User: The target is a bacterial transcriptional regulator, possibly just one domain of it. Target sequence: MNKLNIGIASYEEMKQWTLDVAAGRIKPDPSGPKLWFTSLKAAANLFTEENRQLLKVIAEQHPQSIAELEKLTHRKASNLSRTLKKLEQYGLVRLVEAEEGRTRGKRPVRPELLVDSVNVSLSLL
The starting binder is an 85-residue minibinder. Starting sequence: MIINLPREGIEVEVEGDILRVYYEDNEREYDSKSSATFIALINGKEKEISDVPFELKGEKWLLIAVFQKDEDGEPFQTRYYFKKN

Structure prediction before any mutation:
């Protein structure tokens, strides 16, 4: 059972934090948010009702391929691939290549949910 | 030491005094080349690294953050903290 902590900061705040860490002016908190978006809207767009339902299907139905996920969600494969890539980039999902049926070129992948909850931290000051 | 797990074929390893960052070769149809900029500190000097794979080796090194854009061009940052002590 894993939680993902998400932070919100402007791009300039992200740059300044990075420079401050590099200079030794601040020490990063290992328990702090690891994934950062530039706005609360950007973070919220990740968790639309459609995407939450997709994650729920992955967690409950354990699809073994994108083709199976297409059948379970009634979404086009191209739409699923784009969404899953975003979810993978953010660390919510990993895409696992099947060892069975190993062939040249295309290999089936199955999505695997990496977290079961998300915390969003917004600093007002 | 905290690592956000690599995404889009980026993995990290620590071996002794070397931190290695890899681009995992992946032939999956939906995969595309990831655009990432890593910010590291090597022996007191800041370095931006856009080529993968790479190694951080030195008396003191620190991997700080990765700036990326998602499939829709939305900028985001993943934070690391790997420090050689």
């Amino acid at each position: 059972m894993n939680k993902l902590n998400i932070g919100i900061a402007s791009y300039e705040e992200m740059k300044q934090w990075t420079l401050d860490v590099a200079a030794g002016r601040i020490k990063p908190d290992p328990s702090g948010p690891k994934l950062w978006f530039t706005s609360l809207k950007a973070a919220a767009n990740l968790f639309t009702e459609e995407n939450r339902q997709l994650l729920k299907v992955i967690a409950e139905q354990h699809p073994q391929s994108i083709a199976e996920l297409e059948k379970l969600t009634h979404r086009k494969a191209s739409n699923l691939s784009r969404t899953l890539k975003k979810l993978e980039q953010y660390g919510l999902v990993r895409l696992v290549e099947a060892e069975e049926g190993r062939t040249r070129g295309k290999r089936p992948v199955r999505p695997e949910l990496l977290v079961d909850s998300v915390n969003v931290s917004l600093s007002l000051l | 030491m905290i690592i956000n797990l690599p995404r889009e074929g980026i993995e990290v390893e620590v071996e002794g005094d070397i931190l290695r960052v890899y681009y995992e070769d992946n032939e999956r149809e939906y995969d595309s080349k990831s655009s990432a900029t890593f910010i590291a500190l090597i022996n007191g000097k800041e370095k931006e690294i856009s080529d993968v794979p790479f190694e951080l080796k030195g008396e003191k090194w620190l991997l700080i953050a990765v700036f990326q854009k998602d499939e829709d061009g939305e900028p985001f940052q993943t934070r690391y903290y790997f420090k050689k002590n």
How does it sit, and how will each mutation be judged?

Model: The binder's strands 7 and 8 do most of the work. Its Phe67 lies against target Tyr11 and Met14, and its Phe76 against target Leu35, Gln89 and Tyr90. Binder Asp70, Glu71 and Asp72 face a basic stretch of the target: Arg82, Lys85 and Lys86. Binder Gln77 hydrogen-bonds to target Thr18 and pairs backbone to backbone with Trp36, while binder Arg79 covers target Trp17 and Trp36. Nothing here is measured in a lab: the poses are computed, and each effect is called from how a structure prediction model scores the interface.

User: Take Arg28Phe on strand 4 with Leu56Trp on strand 6. Is this design likely to gain or lose affinity?

Model: Likely to gain, by a plain predicted margin, so both mutations enter the parent. Position 28 has no steady target contact before or after. Leu56 touches nothing steadily either, but Trp56 reaches target Lys27, Asp29 and Pro30. A broad aromatic ring probably suits this proline-containing loop. The pose also shifts: binder Val52 gains target Val21, and binder Tyr81 loses Pro28.

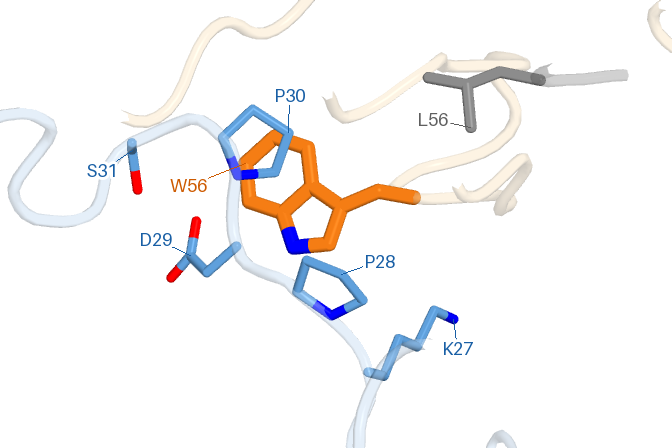
Close-up of Leu56Trp near target Lys27, Pro28, Asp29, Pro30 and Ser31, with the old side chain gray, the new one orange and the target's residues blue. Each close-up shows one of several predicted models, with close polar atoms joined by dashes; the text counts only contacts that most of the models share.

User: Next, Glu48Ile on strand 6 and Glu71Tyr in the loop after strand 7. How do they change affinity?

Model: They probably lower it, plainly though not drastically, and the parent stays. In the parent, Glu48 only grazes target Lys15, while Glu71 rests against Gln89. Neither replacement finds a steady contact, and the binder docks differently. Losing the Glu71 contact may contribute, but the pair can't be untangled.

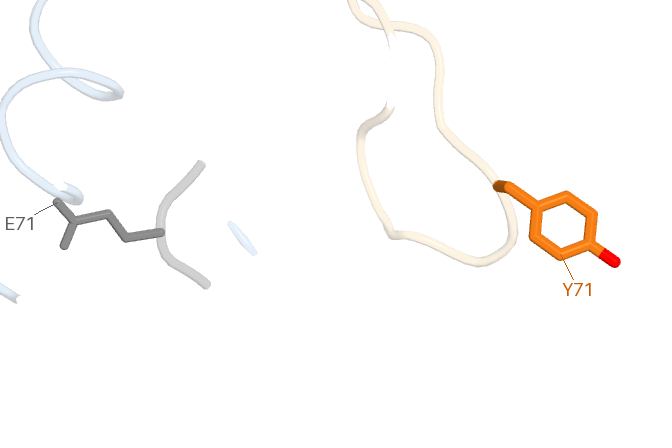
Close-up of Glu71Tyr, with no target residue close enough to be drawn.

User: Phe67Leu and Phe76Thr change two rings on strands 7 and 8. Do they hurt binding?

Model: Yes, severely, according to the prediction; the parent is kept. Phe67 covers target Tyr11, Met14 and Lys15, and Phe76 covers Leu35 and Tyr90. With both replaced, the model can't settle on a docked arrangement. Both new side chains are smaller and lack a ring, which probably leaves the greasy surface poorly covered.

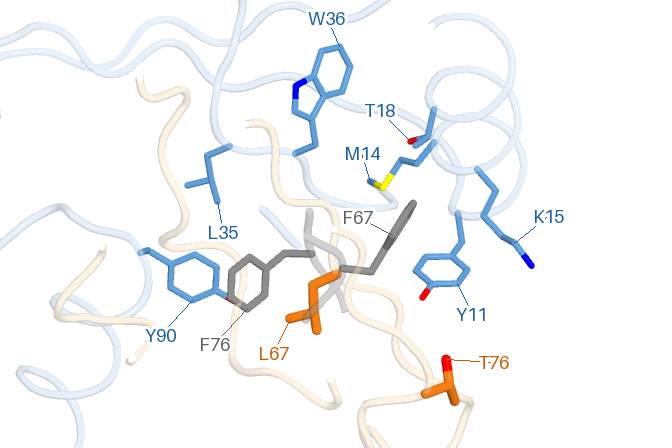
Close-up of Phe67Leu and Phe76Thr, laid onto the parent's pose, near target Tyr11, Met14, Leu35, Trp36 and Tyr90.

User: Suppose the same positions carry Phe67Tyr and Phe76Met, which keep more bulk. Is the design a poorer binder?

Model: Yes, a much poorer one by prediction, and the parent is unchanged. The same two patches are at stake, and again no reliable docking emerges. Tyr67 adds a polar hydroxyl and Met76 gives up the ring, so bulk alone may not be enough. Which change costs more is unknown.

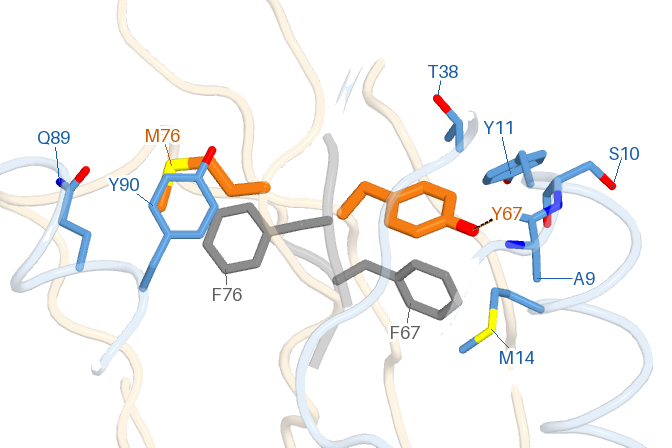
Close-up of Phe67Tyr and Phe76Met near target Tyr11, Met14, Gln89 and Tyr90.

User: Lys69Arg on strand 7 keeps its charge, and Gln77Asn on strand 8 keeps its amide. Gain or loss?

Model: Likely a large loss of affinity, so neither is adopted. Lys69 has only a marginal contact with target Gln89. Gln77 does more: it touches target Met14, hydrogen-bonds to Thr18 and pairs with the Trp36 backbone. Asn is shorter and may not reach as far, though the variant gives no dependable pose to confirm that.

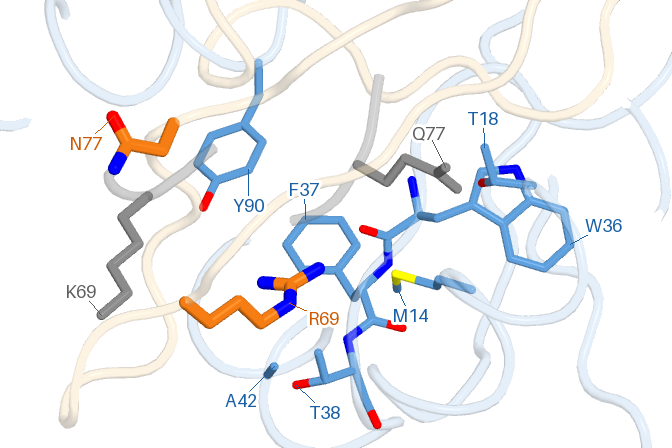
Close-up of Gln77Asn and Lys69Arg, laid onto the parent's pose, near target Met14, Thr18, Trp36 and Tyr90.

User: Now three together: Phe54Tyr and Trp56Val on strand 6, and Asp70Leu on strand 7. What happens to affinity?

Model: It probably drops sharply, and the parent stands. Phe54 sits on target Pro28 and Pro30, Trp56 on Lys27, Asp29 and Pro30. Asp70 forms a salt bridge with target Lys86 and a hydrogen bond with Tyr90. Leu70 can make neither polar link, a likely part of the problem, but the docking is lost with all three mutations present.

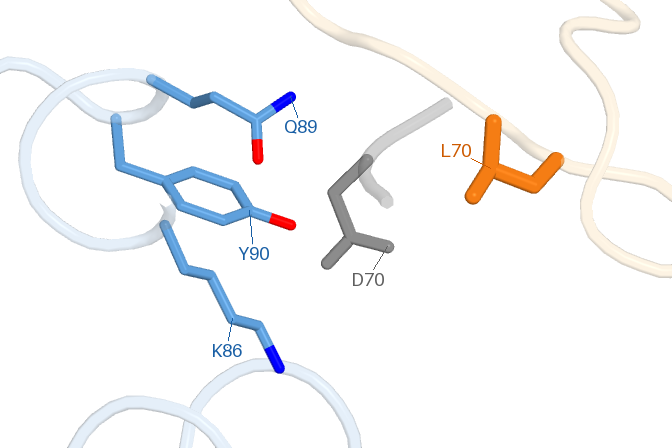
Close-up of Asp70Leu, laid onto the parent's pose, near target Lys86, Gln89 and Tyr90.

User: Does pairing Asp70Trp with Gln77Val hurt binding?

Model: Yes, badly, as modelled, and the parent carries on. Asp70 loses its charge opposite target Lys86, and Val77 has no side-chain group to hydrogen-bond with Thr18. Those missing polar partners plausibly explain why the pose falls apart, though the two effects can't be separated.

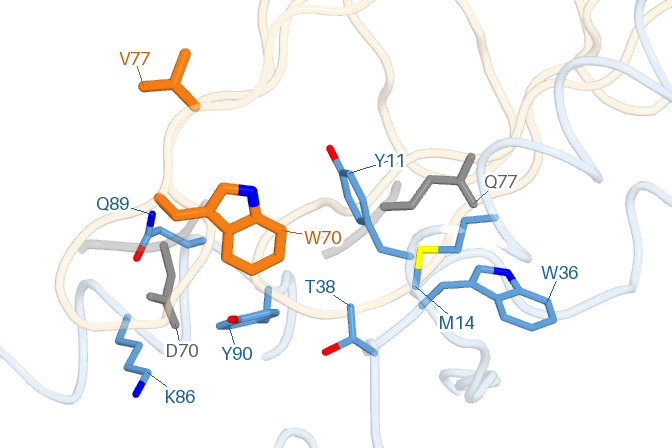
Close-up of Asp70Trp and Gln77Val, laid onto the parent's pose, near target Met14, Trp36, Lys86 and Tyr90.

User: Suppose Glu11Arg on strand 2 and Thr78Arg on strand 8 were present. Neither position has a firm contact. A poorer binder?

Model: Yes, far poorer by prediction, so both are dropped. Glu11 has no steady target contact, and Thr78 only brushes target Lys34 and Leu35. The model loses its docked arrangement, and the parent's contacts don't explain why.

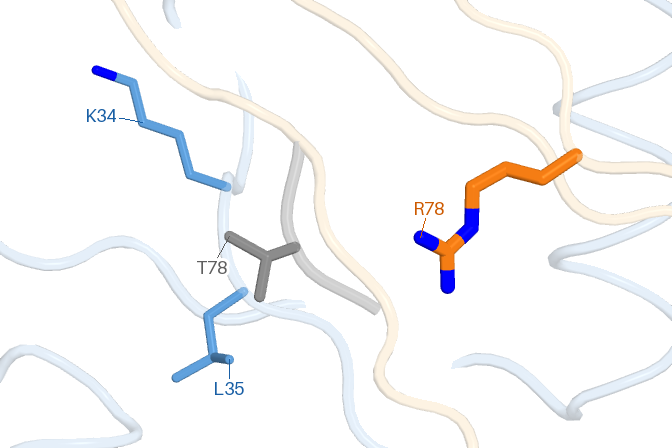
Close-up of Thr78Arg, laid onto the parent's pose, near target Lys34 and Leu35.

User: Glu46Asp on strand 6 and Asp72Leu in the loop before strand 8: likely to gain or lose?

Model: Likely to lose a great deal of affinity; the parent holds. Glu46 has no steady contact with the target. Asp72 forms salt bridges with target Arg82 and Lys86, which an uncharged Leu can't make. That is the likelier cause of the lost pose, but not a proven one.

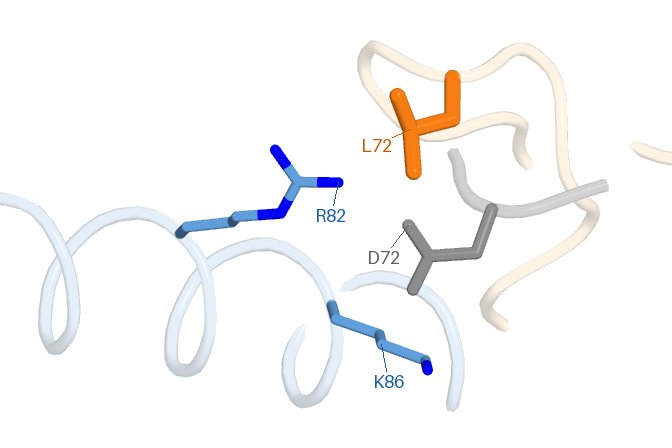
Close-up of Asp72Leu, laid onto the parent's pose, near target Arg82 and Lys86.

User: Phe54Tyr returns, this time with Pro75Tyr on strand 8. How does the pair change affinity?

Model: It probably raises it by a large margin, and both tyrosines join the parent. Tyr54 lies on target Lys27 and Pro28 and adds a side-chain hydrogen bond to the Pro28 backbone. Position 75 trades target Thr38 for Tyr11. Elsewhere, binder Leu63 gains Val21, while Gln68 and the Lys69 backbone each hydrogen-bond to Gln89. A ring with a hydroxyl can both pack and hydrogen-bond, which may help, but credit belongs to the pair.

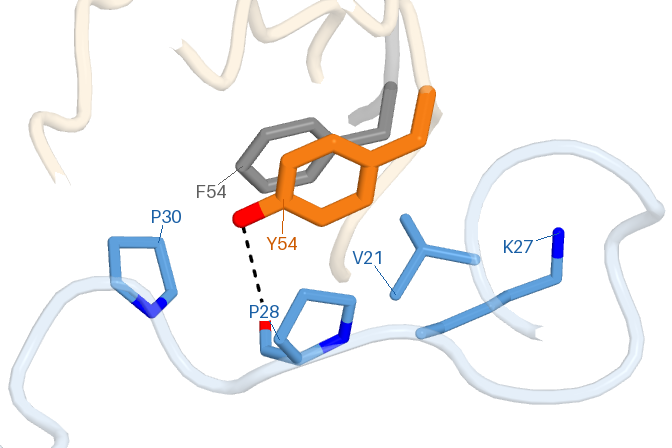
Close-up of Phe54Tyr near target Val21, Lys27, Pro28 and Pro30.

User: From that new parent, do Gln68Arg on strand 7 and Arg79Lys on strand 8 hurt binding?

Model: Yes, heavily, in the prediction, and neither is kept. Gln68 hydrogen-bonds to target Gln89. Arg79 covers target Trp17 and Trp36 and pairs with the Lys34 backbone. Lys79 keeps the positive charge but lacks arginine's broad, flat end, so it may cover the tryptophans less well. No trustworthy pose remains to check this.

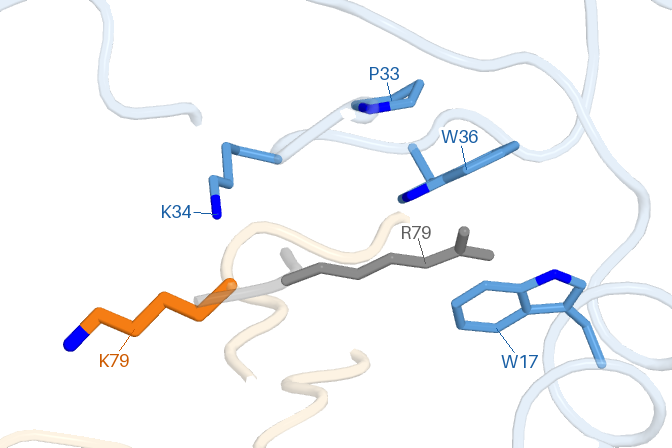
Close-up of Arg79Lys near target Trp17, Pro33, Lys34 and Trp36.

User: What if Glu55Arg and Trp56Leu on strand 6 come with Asp70Asn on strand 7? Does the binder become poorer?

Model: Yes, much poorer by prediction; the parent remains. Glu55 is only marginally in touch with target Lys27. Leu56 gives up the ring over the Lys27 to Pro30 loop. Asn70 is close to Asp in size but uncharged, so losing the attraction to target Lys86 may matter. The docking fails with all three changed, so blame is shared.

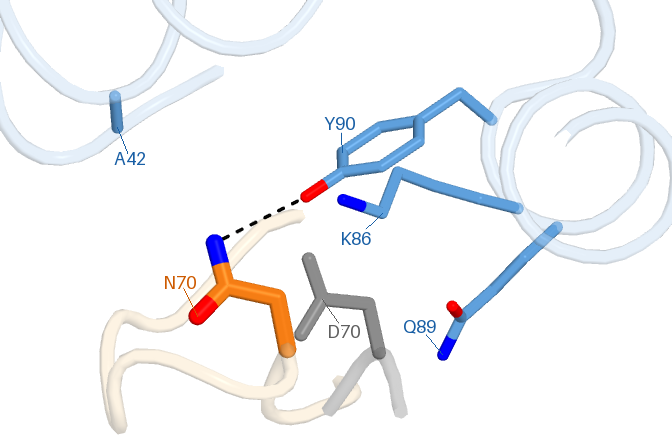
Close-up of Asp70Asn near target Ala42, Lys86, Gln89 and Tyr90.

User: Glu74Asn and Arg79Glu both sit on strand 8. Is affinity likely to rise or fall?

Model: Likely to fall steeply, so the parent is retained. Glu74 has faint contacts with target Thr38, Ala42 and Tyr90. Arg79 is the bigger presence, over Trp17 and Trp36. Glu79 reverses its charge and lacks its broad end, which probably disrupts that patch, and the model finds no firm pose.

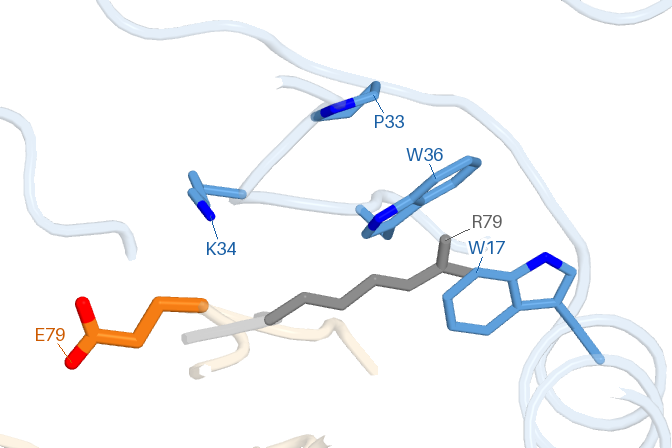
Close-up of Arg79Glu near target Trp17, Pro33, Lys34 and Trp36.

User: Glu55Met on strand 6 with Asp70Phe on strand 7: what does that do to affinity?

Model: It probably lowers it greatly, and the parent is untouched. Glu55 has little to lose at target Lys27. Phe70 could offer a greasy surface to Tyr90, but it can't form the salt bridge with Lys86. That missing charge is a plausible reason for the collapsed pose.

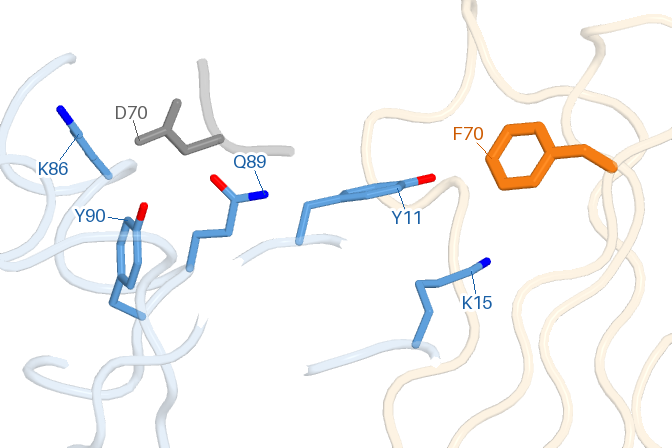
Close-up of Asp70Phe, laid onto the parent's pose, near target Tyr11, Lys15, Lys86, Gln89 and Tyr90.

User: Do Asp72Glu in the loop, and Phe76Lys and Thr78Ala on strand 8, hurt binding together?

Model: Yes, by a wide predicted margin, and none is carried forward. A pose survives, but shifted. Glu72 keeps the charge yet loses both salt bridges. Lys76 keeps only backbone hydrogen bonds to target Thr38, giving up Leu35, Gln89 and Tyr90. Ala78 now touches Met14 and pairs with the Trp36 backbone, contacts that belong to Gln77 in the parent. Putting a charged chain where a greasy ring sat probably contributes.

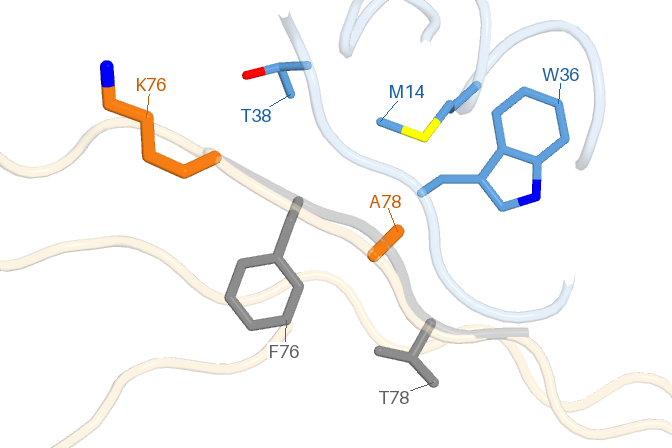
Close-up of Phe76Lys and Thr78Ala, with the parent laid onto the new pose, near target Met14, Trp36 and Thr38.

User: Suppose Tyr54Lys on strand 6 and Glu59Val on strand 7 were present. A poorer binder?

Model: Yes, a far poorer one as computed, so the parent stays. Tyr54 loses its packing on target Lys27 and Pro28 and its hydrogen bond; Lys54 contacts nothing steadily. Position 59 is free of steady contact both times. A positive chain beside target Lys27 is probably unwelcome. The pose shifts, and binder Arg7 loses Gln89 and Gly91.

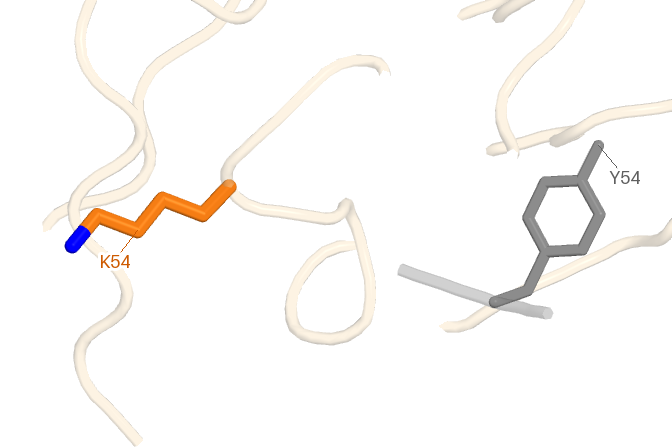
Close-up of Tyr54Lys, with the parent laid onto the new pose and no target residue close enough to be drawn.

User: Glu48Gln and Val52Ile on strand 6, with Leu63Val on strand 7: likely gain or loss?

Model: Likely a gain, of plain size, and all three enter the parent. Gln48 gives up a salt bridge with target Lys15 and keeps only a loose contact. Ile52 holds Val21 and Ala22 and adds Thr18. Val63 keeps Trp17 but drops Val21. Slightly more greasy bulk at 52 may outweigh the losses, though the three aren't tested apart.

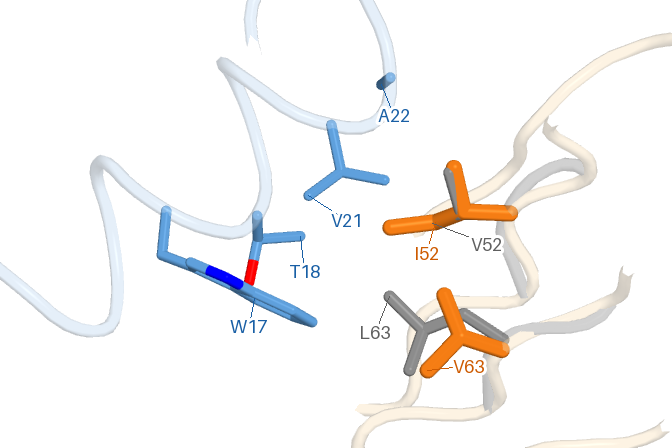
Close-up of Val52Ile and Leu63Val near target Trp17, Thr18, Val21 and Ala22.

User: How do Phe76Ala and Thr78Val, both on strand 8, change affinity from here?

Model: They probably lower it a lot, and the parent is kept. Ala76 removes nearly all the bulk that covers target Leu35, Gln89 and Tyr90, a likely cause of the lost docking. Thr78 has only slight contact with Lys34 and Leu35, so its share is unclear.

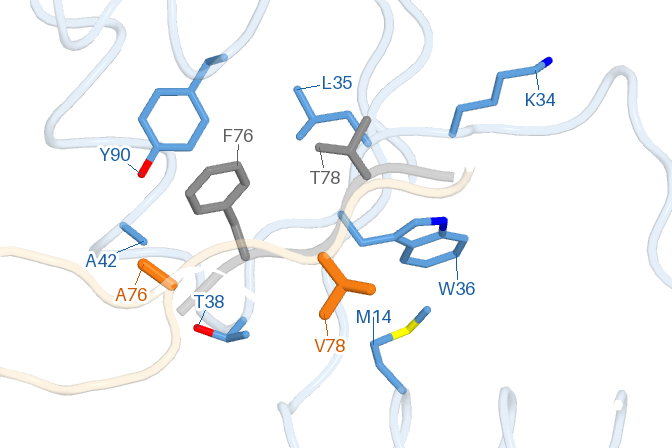
Close-up of Phe76Ala and Thr78Val near target Met14, Lys34, Leu35, Trp36 and Tyr90.

User: Last, Arg7Lys in a loop, with Phe76Tyr and Gln77Arg on strand 8. Do they hurt binding?

Model: Yes, strongly, by prediction, so the parent stands. Yet many contacts survive. Lys7 keeps its hydrogen bond to the target's Glu88 backbone but loses Gln89 and Gly91. Tyr76 keeps Phe76's contacts and adds a hydrogen bond to Gln89. Arg77 keeps those of Gln77 and adds one to the Met14 backbone. Binder Gln68 and Tyr75 lose Gln89 and Tyr11. Those losses seem too modest to explain so large a drop.

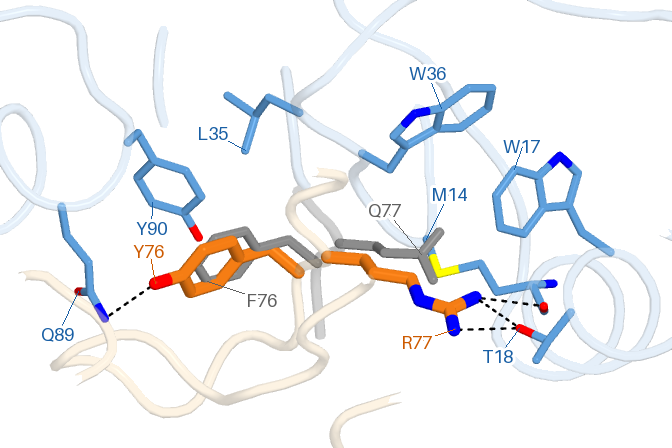
Close-up of Gln77Arg and Phe76Tyr near target Met14, Thr18, Leu35, Trp36, Gln89 and Tyr90.

User: Which design comes out best, and what does this target want from a binder?

Model: The best is the parent carrying Arg28Phe, Leu56Trp, Phe54Tyr, Pro75Tyr, Glu48Gln, Val52Ile and Leu63Val, predicted to be far better than the start. Final sequence: MIINLPREGIEVEVEGDILRVYYEDNEFEYDSKSSATFIALINGKEKQISDIPYEWKGEKWLVIAVFQKDEDGEYFQTRYYFKKN

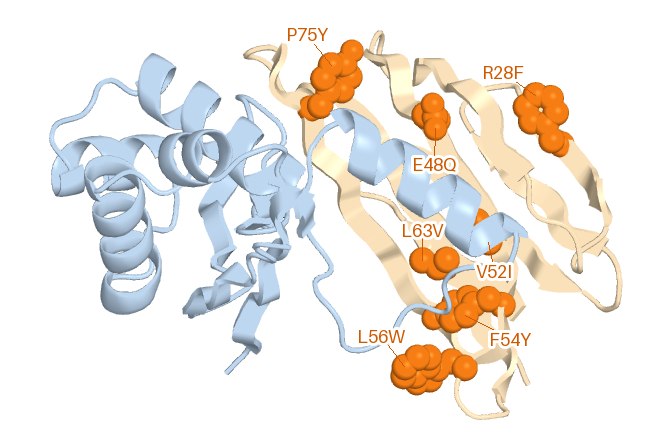
The whole final complex, with the target pale blue, the binder pale orange and the side chains that differ from the start shown as orange spheres.

The predictions favor aromatic side chains at binder positions 54 and 56, over the target's Lys27 to Pro30 loop; Lys54 appears only in a failing design. They favor Phe at 67 and 76, against Tyr11, Met14, Leu35 and Tyr90. Every replacement there loses heavily, even Tyr, though always in company. Asp suits 70 and 72, facing Lys86: uncharged substitutes fail at both, and at 72 even Glu does. Gln77 and Arg79 are best left alone, since they serve Thr18, Trp36 and Trp17 and no substitute holds up. Tyr75 and a greasy residue at 52 appear in improved designs, but their separate worth is untested. Avoid trimming the rings, removing the acidic charges, or assuming quiet positions are free: every design that changes Thr78 fares far worse, for reasons the contacts don't show.